# Fitting a helical minibinder to a copper-transporting ATPase

A small, largely polar protein surface is a difficult thing to grip. Its charged and hydrogen-bonding groups are already well served by water, so a binder has to replace those partners while covering whatever nonpolar surface is available. The target here is a sequence from a bacterial copper-transporting P-type ATPase, and the binder is a helical protein of 85 residues. All structures and outcomes below are computed predictions, not laboratory measurements.

Target sequence: MKKELMIEGMMCQNCVKHVTHALEGISGASHVQVSLENKKATVEVPESVTDETLKAAVTEAGYKVTEIIPHEG

Starting binder: NNHKSFRELLREFKRDRRRLRRLIREVERYKNKSEEQREILKAAKRFYRAIRNGAESWSYERLRRAYFLLKLYVEDLEEVLRELQ

Computed backbone of the complex, before any changes:
Amino acid sequence: MKKELMIEGMMCQNCVKHVTHALEGISGASHVQVSLENKKATVEVPESVTDETLKAAVTEAGYKVTEIIPHEG
Amino acid sequence: NNHKSFRELLREFKRDRRRLRRLIREVERYKNKSEEQREILKAAKRFYRAIRNGAESWSYERLRRAYFLLKLYVEDLEEVLRELQ
Repeated sequence: MKKELMIEGMMCQNCVKHVTHALEGISGASHVQVSLENKKATVEVPESVTDETLKAAVTEAGYKVTEIIPHEG
Repeated sequence: NNHKSFRELLREFKRDRRRLRRLIREVERYKNKSEEQREILKAAKRFYRAIRNGAESWSYERLRRAYFLLKLYVEDLEEVLRELQ
């Protein structure tokens, strides 16, 4: 299942690295793409991964998720 | 195999958490940081707040994820400090 996360606080290239690794650390996560310009990240996760888990991973890395949008793929 | 015990991982985590706190303080002393350096510092401070307490009660997997990110933040601030010195 593909998810799109809207993220505040990504102001630099190192921010992209932190968010990328935070999302990649989720078991079953793949195809992580982070856009500084669009302040978004996309990730593919198993359906067992909740939005709360996605949000927690990014929050623990030091950034804020404002919205999570499911994609049909 | 190279699997670390929870106690070993926690010990290493706490050591590097202290290093991160020290790096944050050192970088804060510089007054003319670039905008990018200021943003990196702010993110590191937010991360530090998220991990400064409670690690003894975390799952092994949470500790592993937090430690991986901790090492990245330490590297980032070491680079910032090199740039400022």

Each round makes one or more swaps in the running best, which at first is the starting binder.

## Round 1: I40V, R65K

Binder Ile40, on helix 2, rests against target Asn14, while Arg65, on helix 3, grazes target Gly25 and Glu60. The predicted outcome for target engagement is essentially no change, and neither swap is kept.

Val40 only brushes target Cys12, and Lys65 hydrogen-bonds to the backbone of target Gly25. Small gains and losses may cancel.

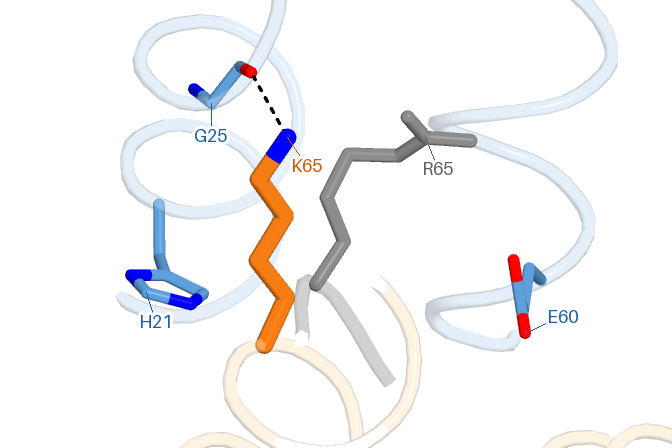
R65K near target His21, Gly25 and Glu60, with the old side chain in gray, the new one in orange and target residues in blue. Only one of the repeated predictions is pictured each time, with dashes for its possible hydrogen bonds; only those that persist from model to model count as bonds in the text.

## Round 2: A50L, Y73H

Binder Ala50 just reaches target Glu60, and Tyr73 hydrogen-bonds to target His18 and the Ala61 backbone. With these swaps, the binder's modelled hold tightens, and both are carried forward.

Leu50 skims the target from Thr59 to Gly62. His73 lies against target His18 but makes neither of the tyrosine's hydrogen bonds. Broader coverage by leucine may help, though the two effects cannot be separated.

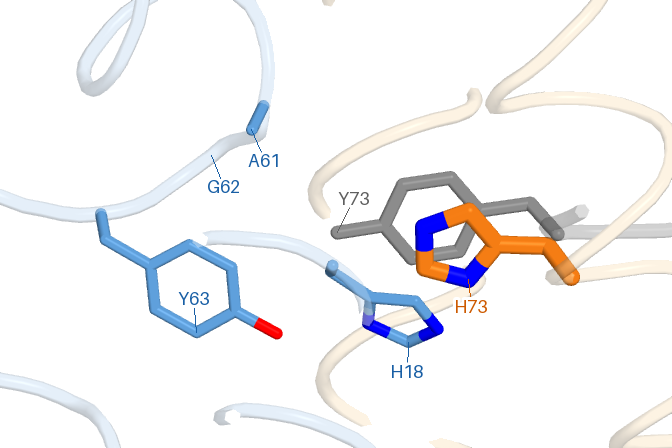
Y73H beside target His18, Ala61, Gly62 and Tyr63.

## Round 3: A43W

Binder Ala43 makes glancing contact with target Tyr63. Set against the running best, A43W is predicted to underperform, and it is dropped.

The variant has no reliable modelled placement, so its contacts cannot be read. The bulky indole may not fit the interface as it stands.

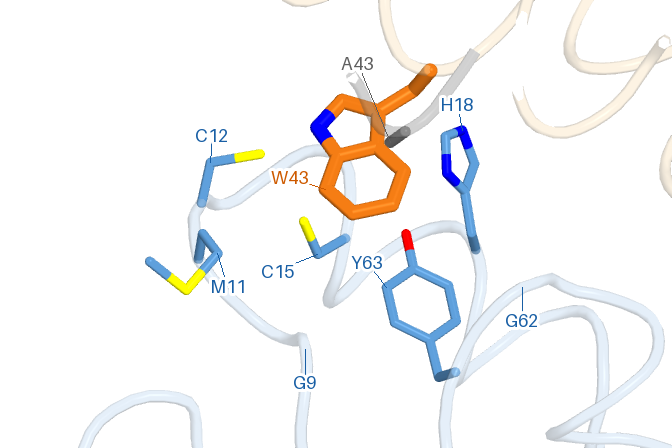
A43W with target residues including Gly9, Met11, Gly62 and Tyr63.

## Round 4: I40L

Binder Ile40 sits against target Asn14. The computed result of I40L is a loss of engagement, so isoleucine stays.

Leu40 meets target Cys12 instead, and binder Asp76 loses its hydrogen bond to target Asn14. Since the two side chains are the same size, the change in branching probably disturbs the local fit.

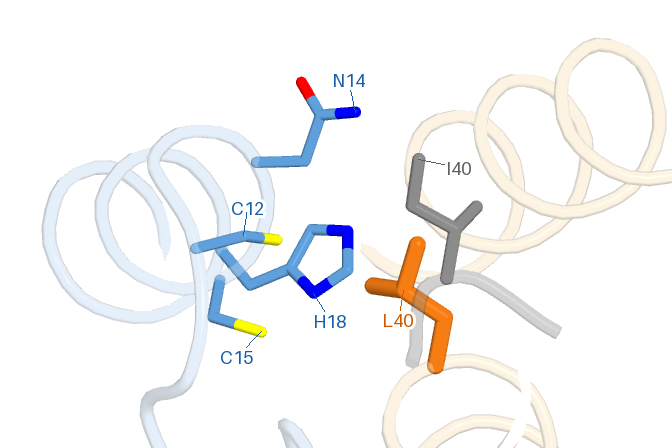
I40L among target Cys12, Asn14, Cys15 and His18.

## Round 5: L69Y

Binder Leu69 leans on target Ala61. With L69Y, the predicted grip strengthens, and this becomes the running best.

Tyr69 keeps that contact, adds target Ala22 and hydrogen-bonds to its backbone. A ring tipped with a hydroxyl plausibly suits a patch where small side chains leave the main chain accessible. Helix 2 also gains contacts with target Met11 and Cys12, while some packing on target Asn14, Glu60 and Ala61 is lost.

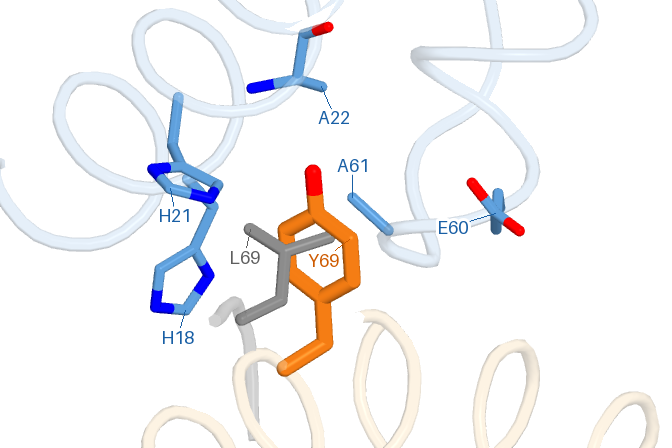
L69Y with target His18, His21, Ala22, Glu60 and Ala61.

## Round 6: R46L

Binder Arg46 lies over target Gly62 and hydrogen-bonds to its backbone. R46L is predicted to fall short of the running best and is set aside.

Leu46 scarcely reaches target Gly62. Its side chain cannot donate a hydrogen bond, which likely costs an interaction with nothing gained in return.

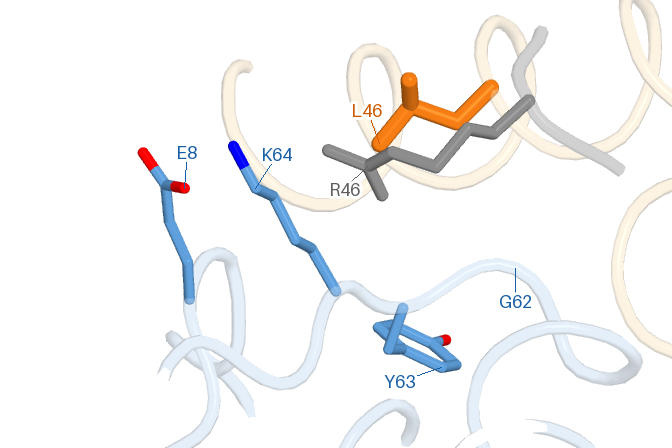
R46L near target Glu8, Gly62, Tyr63 and Lys64.

## Round 7: R46K, L50M

Binder Arg46 bonds to the backbone of target Gly62, and Leu50 now rests on target Thr59. The expected outcome for engagement is a large loss, and both swaps are discarded.

No dependable arrangement emerges. Lysine keeps the charge but may lack the reach and bonding geometry of arginine, although the methionine could equally be responsible.

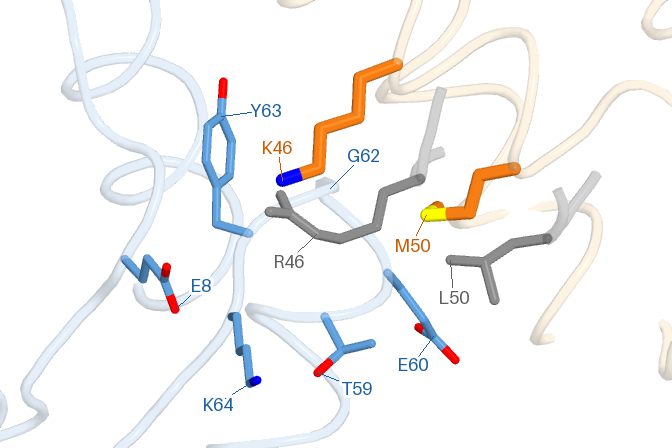
L50M and R46K with target residues including Thr59, Glu60 and Gly62.

## Round 8: A43W

Binder Ala43 sits against target Tyr63, in a design that now carries Tyr69. With A43W, the modelled hold loosens sharply, and alanine stays.

The binder again has no well-defined position on the target. Tyrosine at binder position 69 apparently does not make room for the indole.

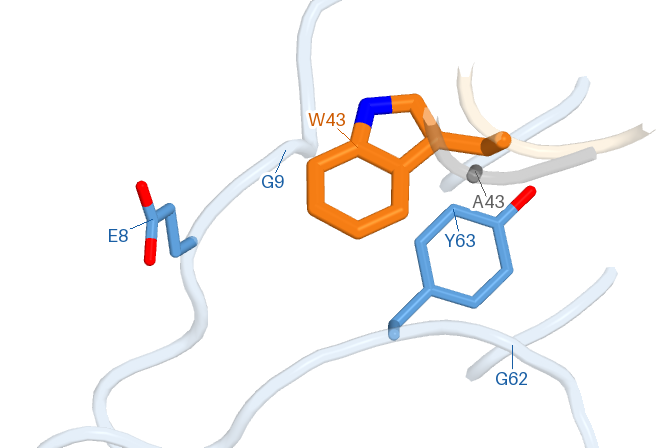
A43W beside target Glu8, Gly9, Gly62 and Tyr63.

## Round 9: A43W, F68R, H73Y, D76E

Binder Ala43 and His73 both touch target Tyr63, and His73 now bonds to the target's Ala61 backbone. Binder Phe68 covers target His21, and Asp76 bonds to target Asn14. This set is predicted to trail the running best by a wide margin and is not kept.

With no trustworthy model of the complex, the loss cannot be assigned to any one swap.

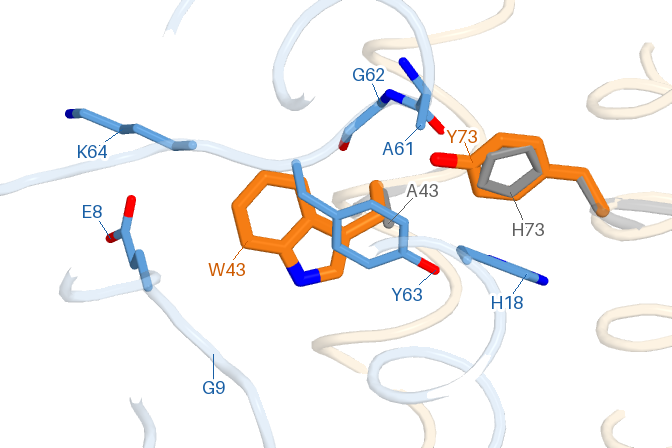
A43W and H73Y, laid onto the earlier design's pose, near target Gly9, His18, Ala61 and Tyr63.

## Round 10: F68Y

Binder Phe68 lies against target His21. The computed effect of F68Y on engagement is about neutral, so phenylalanine remains.

Tyr68 makes the same contact, and binder Tyr69 picks up target Glu60. The ring probably does the work, since the added hydroxyl finds no bonding partner on the target.

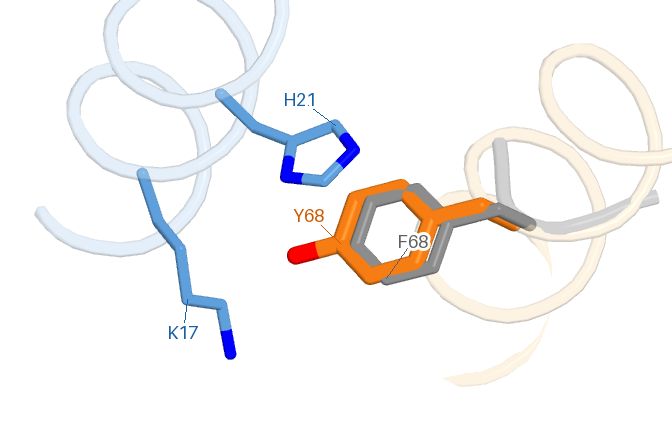
F68Y next to target Lys17 and His21.

## Round 11: E35Y, R46E, F68Y, D76Y

Binder Glu35 and Phe68 touch target Met11 and His21, respectively, while binder Arg46 and Asp76 hydrogen-bond to target Gly62 and Asn14. With these swaps, the predicted hold weakens greatly, and the set is dropped.

The binding geometry is unresolved. F68Y alone is about neutral, so suspicion falls on the others, particularly the charge reversal at 46 and the bulky ring at 76.

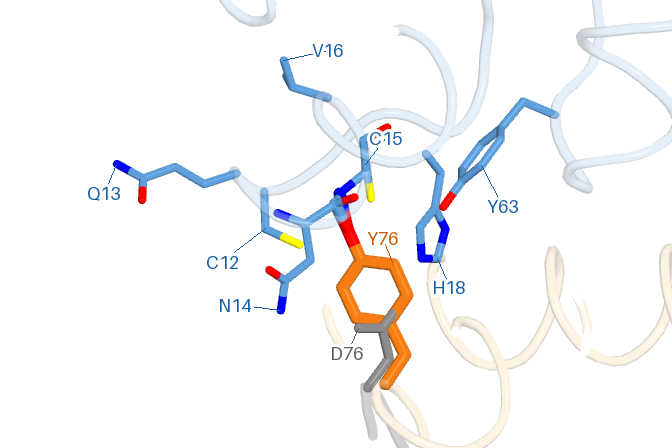
D76Y with target residues including Cys12, Asn14 and His18.

## Round 12: E36R, A43W, F47L, E79Q

Binder Glu36 meets target Cys12, Ala43 meets target Tyr63, and Phe47 brushes target Glu60 through Gly62. Binder Glu79 has no steady partner. The variant is computed to fall far below the running best, which stands.

The binder cannot be placed with confidence. Tryptophan alone causes a large predicted loss in this background and may mask the effects of the other swaps.

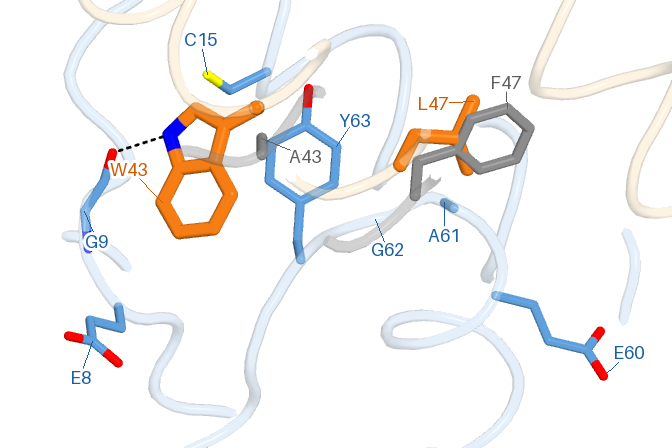
A43W and F47L near target Gly9, Glu60, Ala61 and Tyr63.

## Round 13: I40V, A43M, L72N, H73I

Binder Ile40 contacts target Cys12, Ala43 target Tyr63, and Leu72 target His18, while His73 bonds to the target's Ala61 backbone. The predicted outcome is a steep loss of engagement, and nothing is carried forward.

There is no credible pose to inspect. Isoleucine cannot make the histidine's side-chain hydrogen bond, but that is only one possible cause.

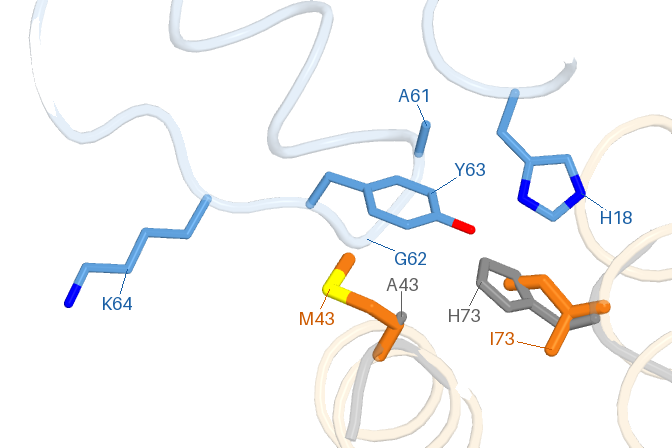
A43M and H73I, laid onto the earlier design's pose, near target His18, Ala61 and Tyr63.

## Round 14: L72G

Binder Leu72 presses against target His18. With L72G, the modelled hold tightens greatly, giving a new running best.

The backbone of Gly72 hydrogen-bonds to target Asn14. Binder Glu36 and Ile40 shift from target Cys12 to Met11, which binder Glu35 releases, and Phe47 regains target Ala61. Glycine usually costs helix stability, but removing the side chain here probably lets helix 3 settle closer to the target.

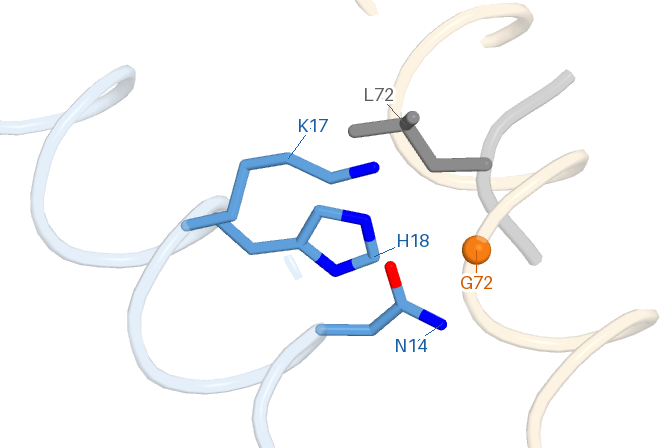
L72G facing target Asn14, Lys17 and His18.

## Round 15: K4L, A43W, A44N, H73Y

Binder Lys4 and Ala44 have no steady target contact. Binder Ala43 and His73 touch target Tyr63, with His73 also bonding to the target's Ala61 backbone. This set is predicted to outperform the running best, and all four swaps are kept.

Trp43 spreads across target Glu8, Gly9, Tyr63 and Lys64. Tyr73 retains the histidine's contacts and adds target His18, while Leu4 and Asn44 find no steady partner. Binder Arg62 gains a salt bridge to target Glu60, and Arg46 lets go of target Gly62.

A43W and H73Y also appear together in round 9, with different companions and before L72G. Glycine may have reseated the binder so that the indole fits, but no variant isolates this.

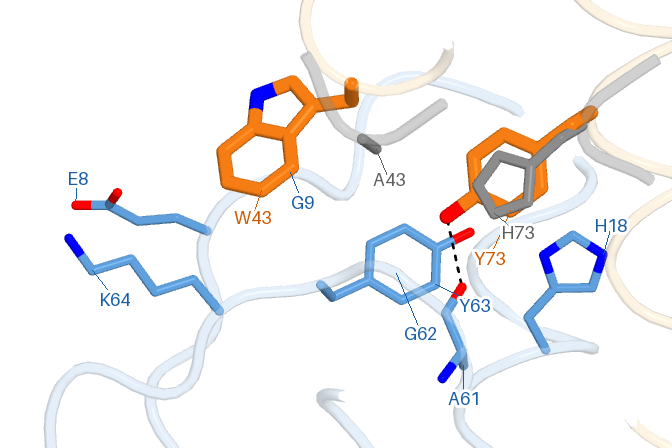
A43W and H73Y with target residues including Glu8, Gly9, His18, Tyr63 and Lys64.

## Round 16: R65M, F68I, Y73F, E75P

Binder Arg65 forms a salt bridge with target Glu60, and Phe68 covers target Lys17, His18 and His21. Binder Tyr73 and Glu75 hydrogen-bond to the target's Ala61 backbone and Asn14, respectively. The expected result is a severe loss of engagement, and the set is rejected.

The complex has no settled geometry. The swaps remove polar bonding groups and put proline into helix 3, and either change could be costly.

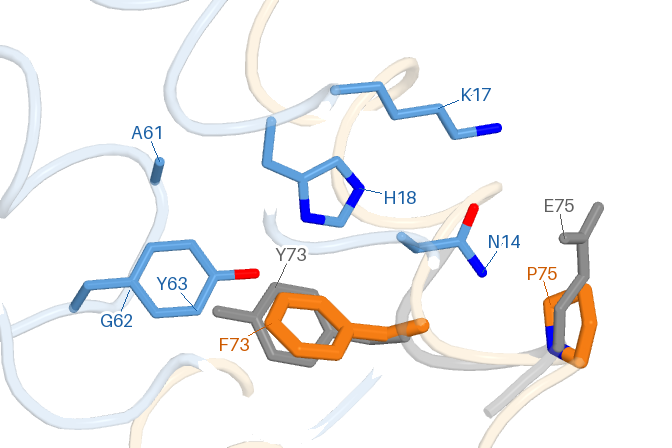
Y73F and E75P, laid onto the earlier design's pose, near target Asn14, His18, Ala61 and Tyr63.

## Round 17: E39D, I40K, R65I, Y69I

Binder Glu39 and Ile40 share target Met11, with Ile40 also on target Cys12. Binder Arg65 pairs with target Glu60, and Tyr69 spans target His18, His21, Glu60 and Ala61. With these swaps, the predicted grip slackens drastically, and the running best is unchanged.

The binder shifts. Ile65 lands on target Ala22, Gly25, Ile26 and Ala57, and Ile69 on target Ala22, Glu60 and Ala61. Asp39 loses steady contact, Lys40 only grazes target Asn14, and Trp43 leaves target Glu8, Gly9 and Lys64. The new contacts on helix 3 apparently cannot repay those lost on helix 2.

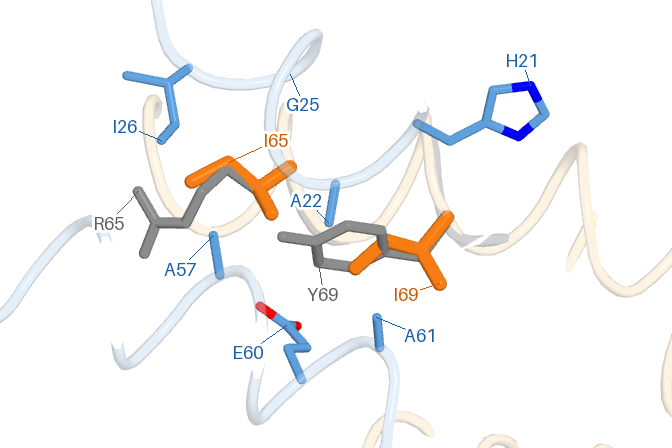
Y69I and R65I, with the old binder laid onto the new pose, near target Ala22, Gly25, Ile26, Glu60 and Ala61.

## What the predictions favor

The best design comes from round 15 and is predicted to bind far better than the start, with a confidently modelled interface. It carries K4L, A43W, A44N, A50L, L69Y and L72G, and position 73 is back to tyrosine.

Final binder: NNHLSFRELLREFKRDRRRLRRLIREVERYKNKSEEQREILKWNKRFYRLIRNGAESWSYERLRRAYFYLKGYVEDLEEVLRELQ

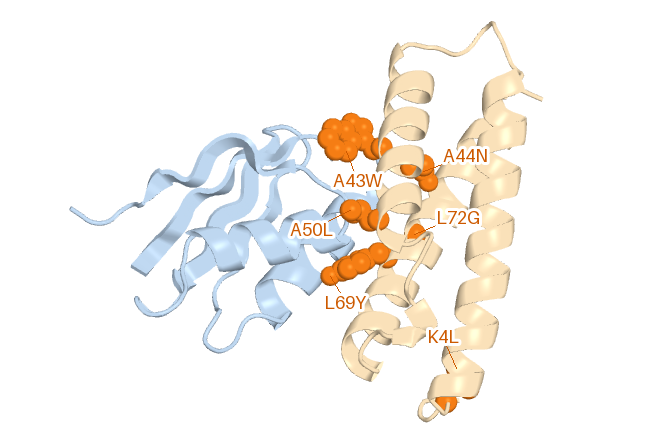
The whole final complex, with the target in pale blue, the binder in pale orange and side chains that differ from the start as orange spheres.

On binder helix 3, the predictions favor aromatic rings at 68, 69 and 73, covering the target around His18, His21 and Ala61, together with glycine at 72. Tyr69 and Gly72 have the clearest support, since each helps as a single swap. Polar groups flank this patch: binder Arg62 and Arg65 pair with target Glu60, while binder Glu75 and Asp76 hydrogen-bond to target Asn14.

On helix 2, they favor isoleucine over leucine at 40, next to target Met11 and Cys12. Binder Glu39 also covers target Met11, and Phe47 rests on target Ala61. Position 43 depends on its surroundings: alanine fares better while Leu72 is present, and tryptophan succeeds only alongside Gly72 and the other round 15 swaps.

The predictions argue against leucine's bulk at 72 and against replacing Arg46 while it bonds to the target backbone. They also disfavor removing several polar contacts at once or placing proline in helix 3, although those cautions rest on combined swaps.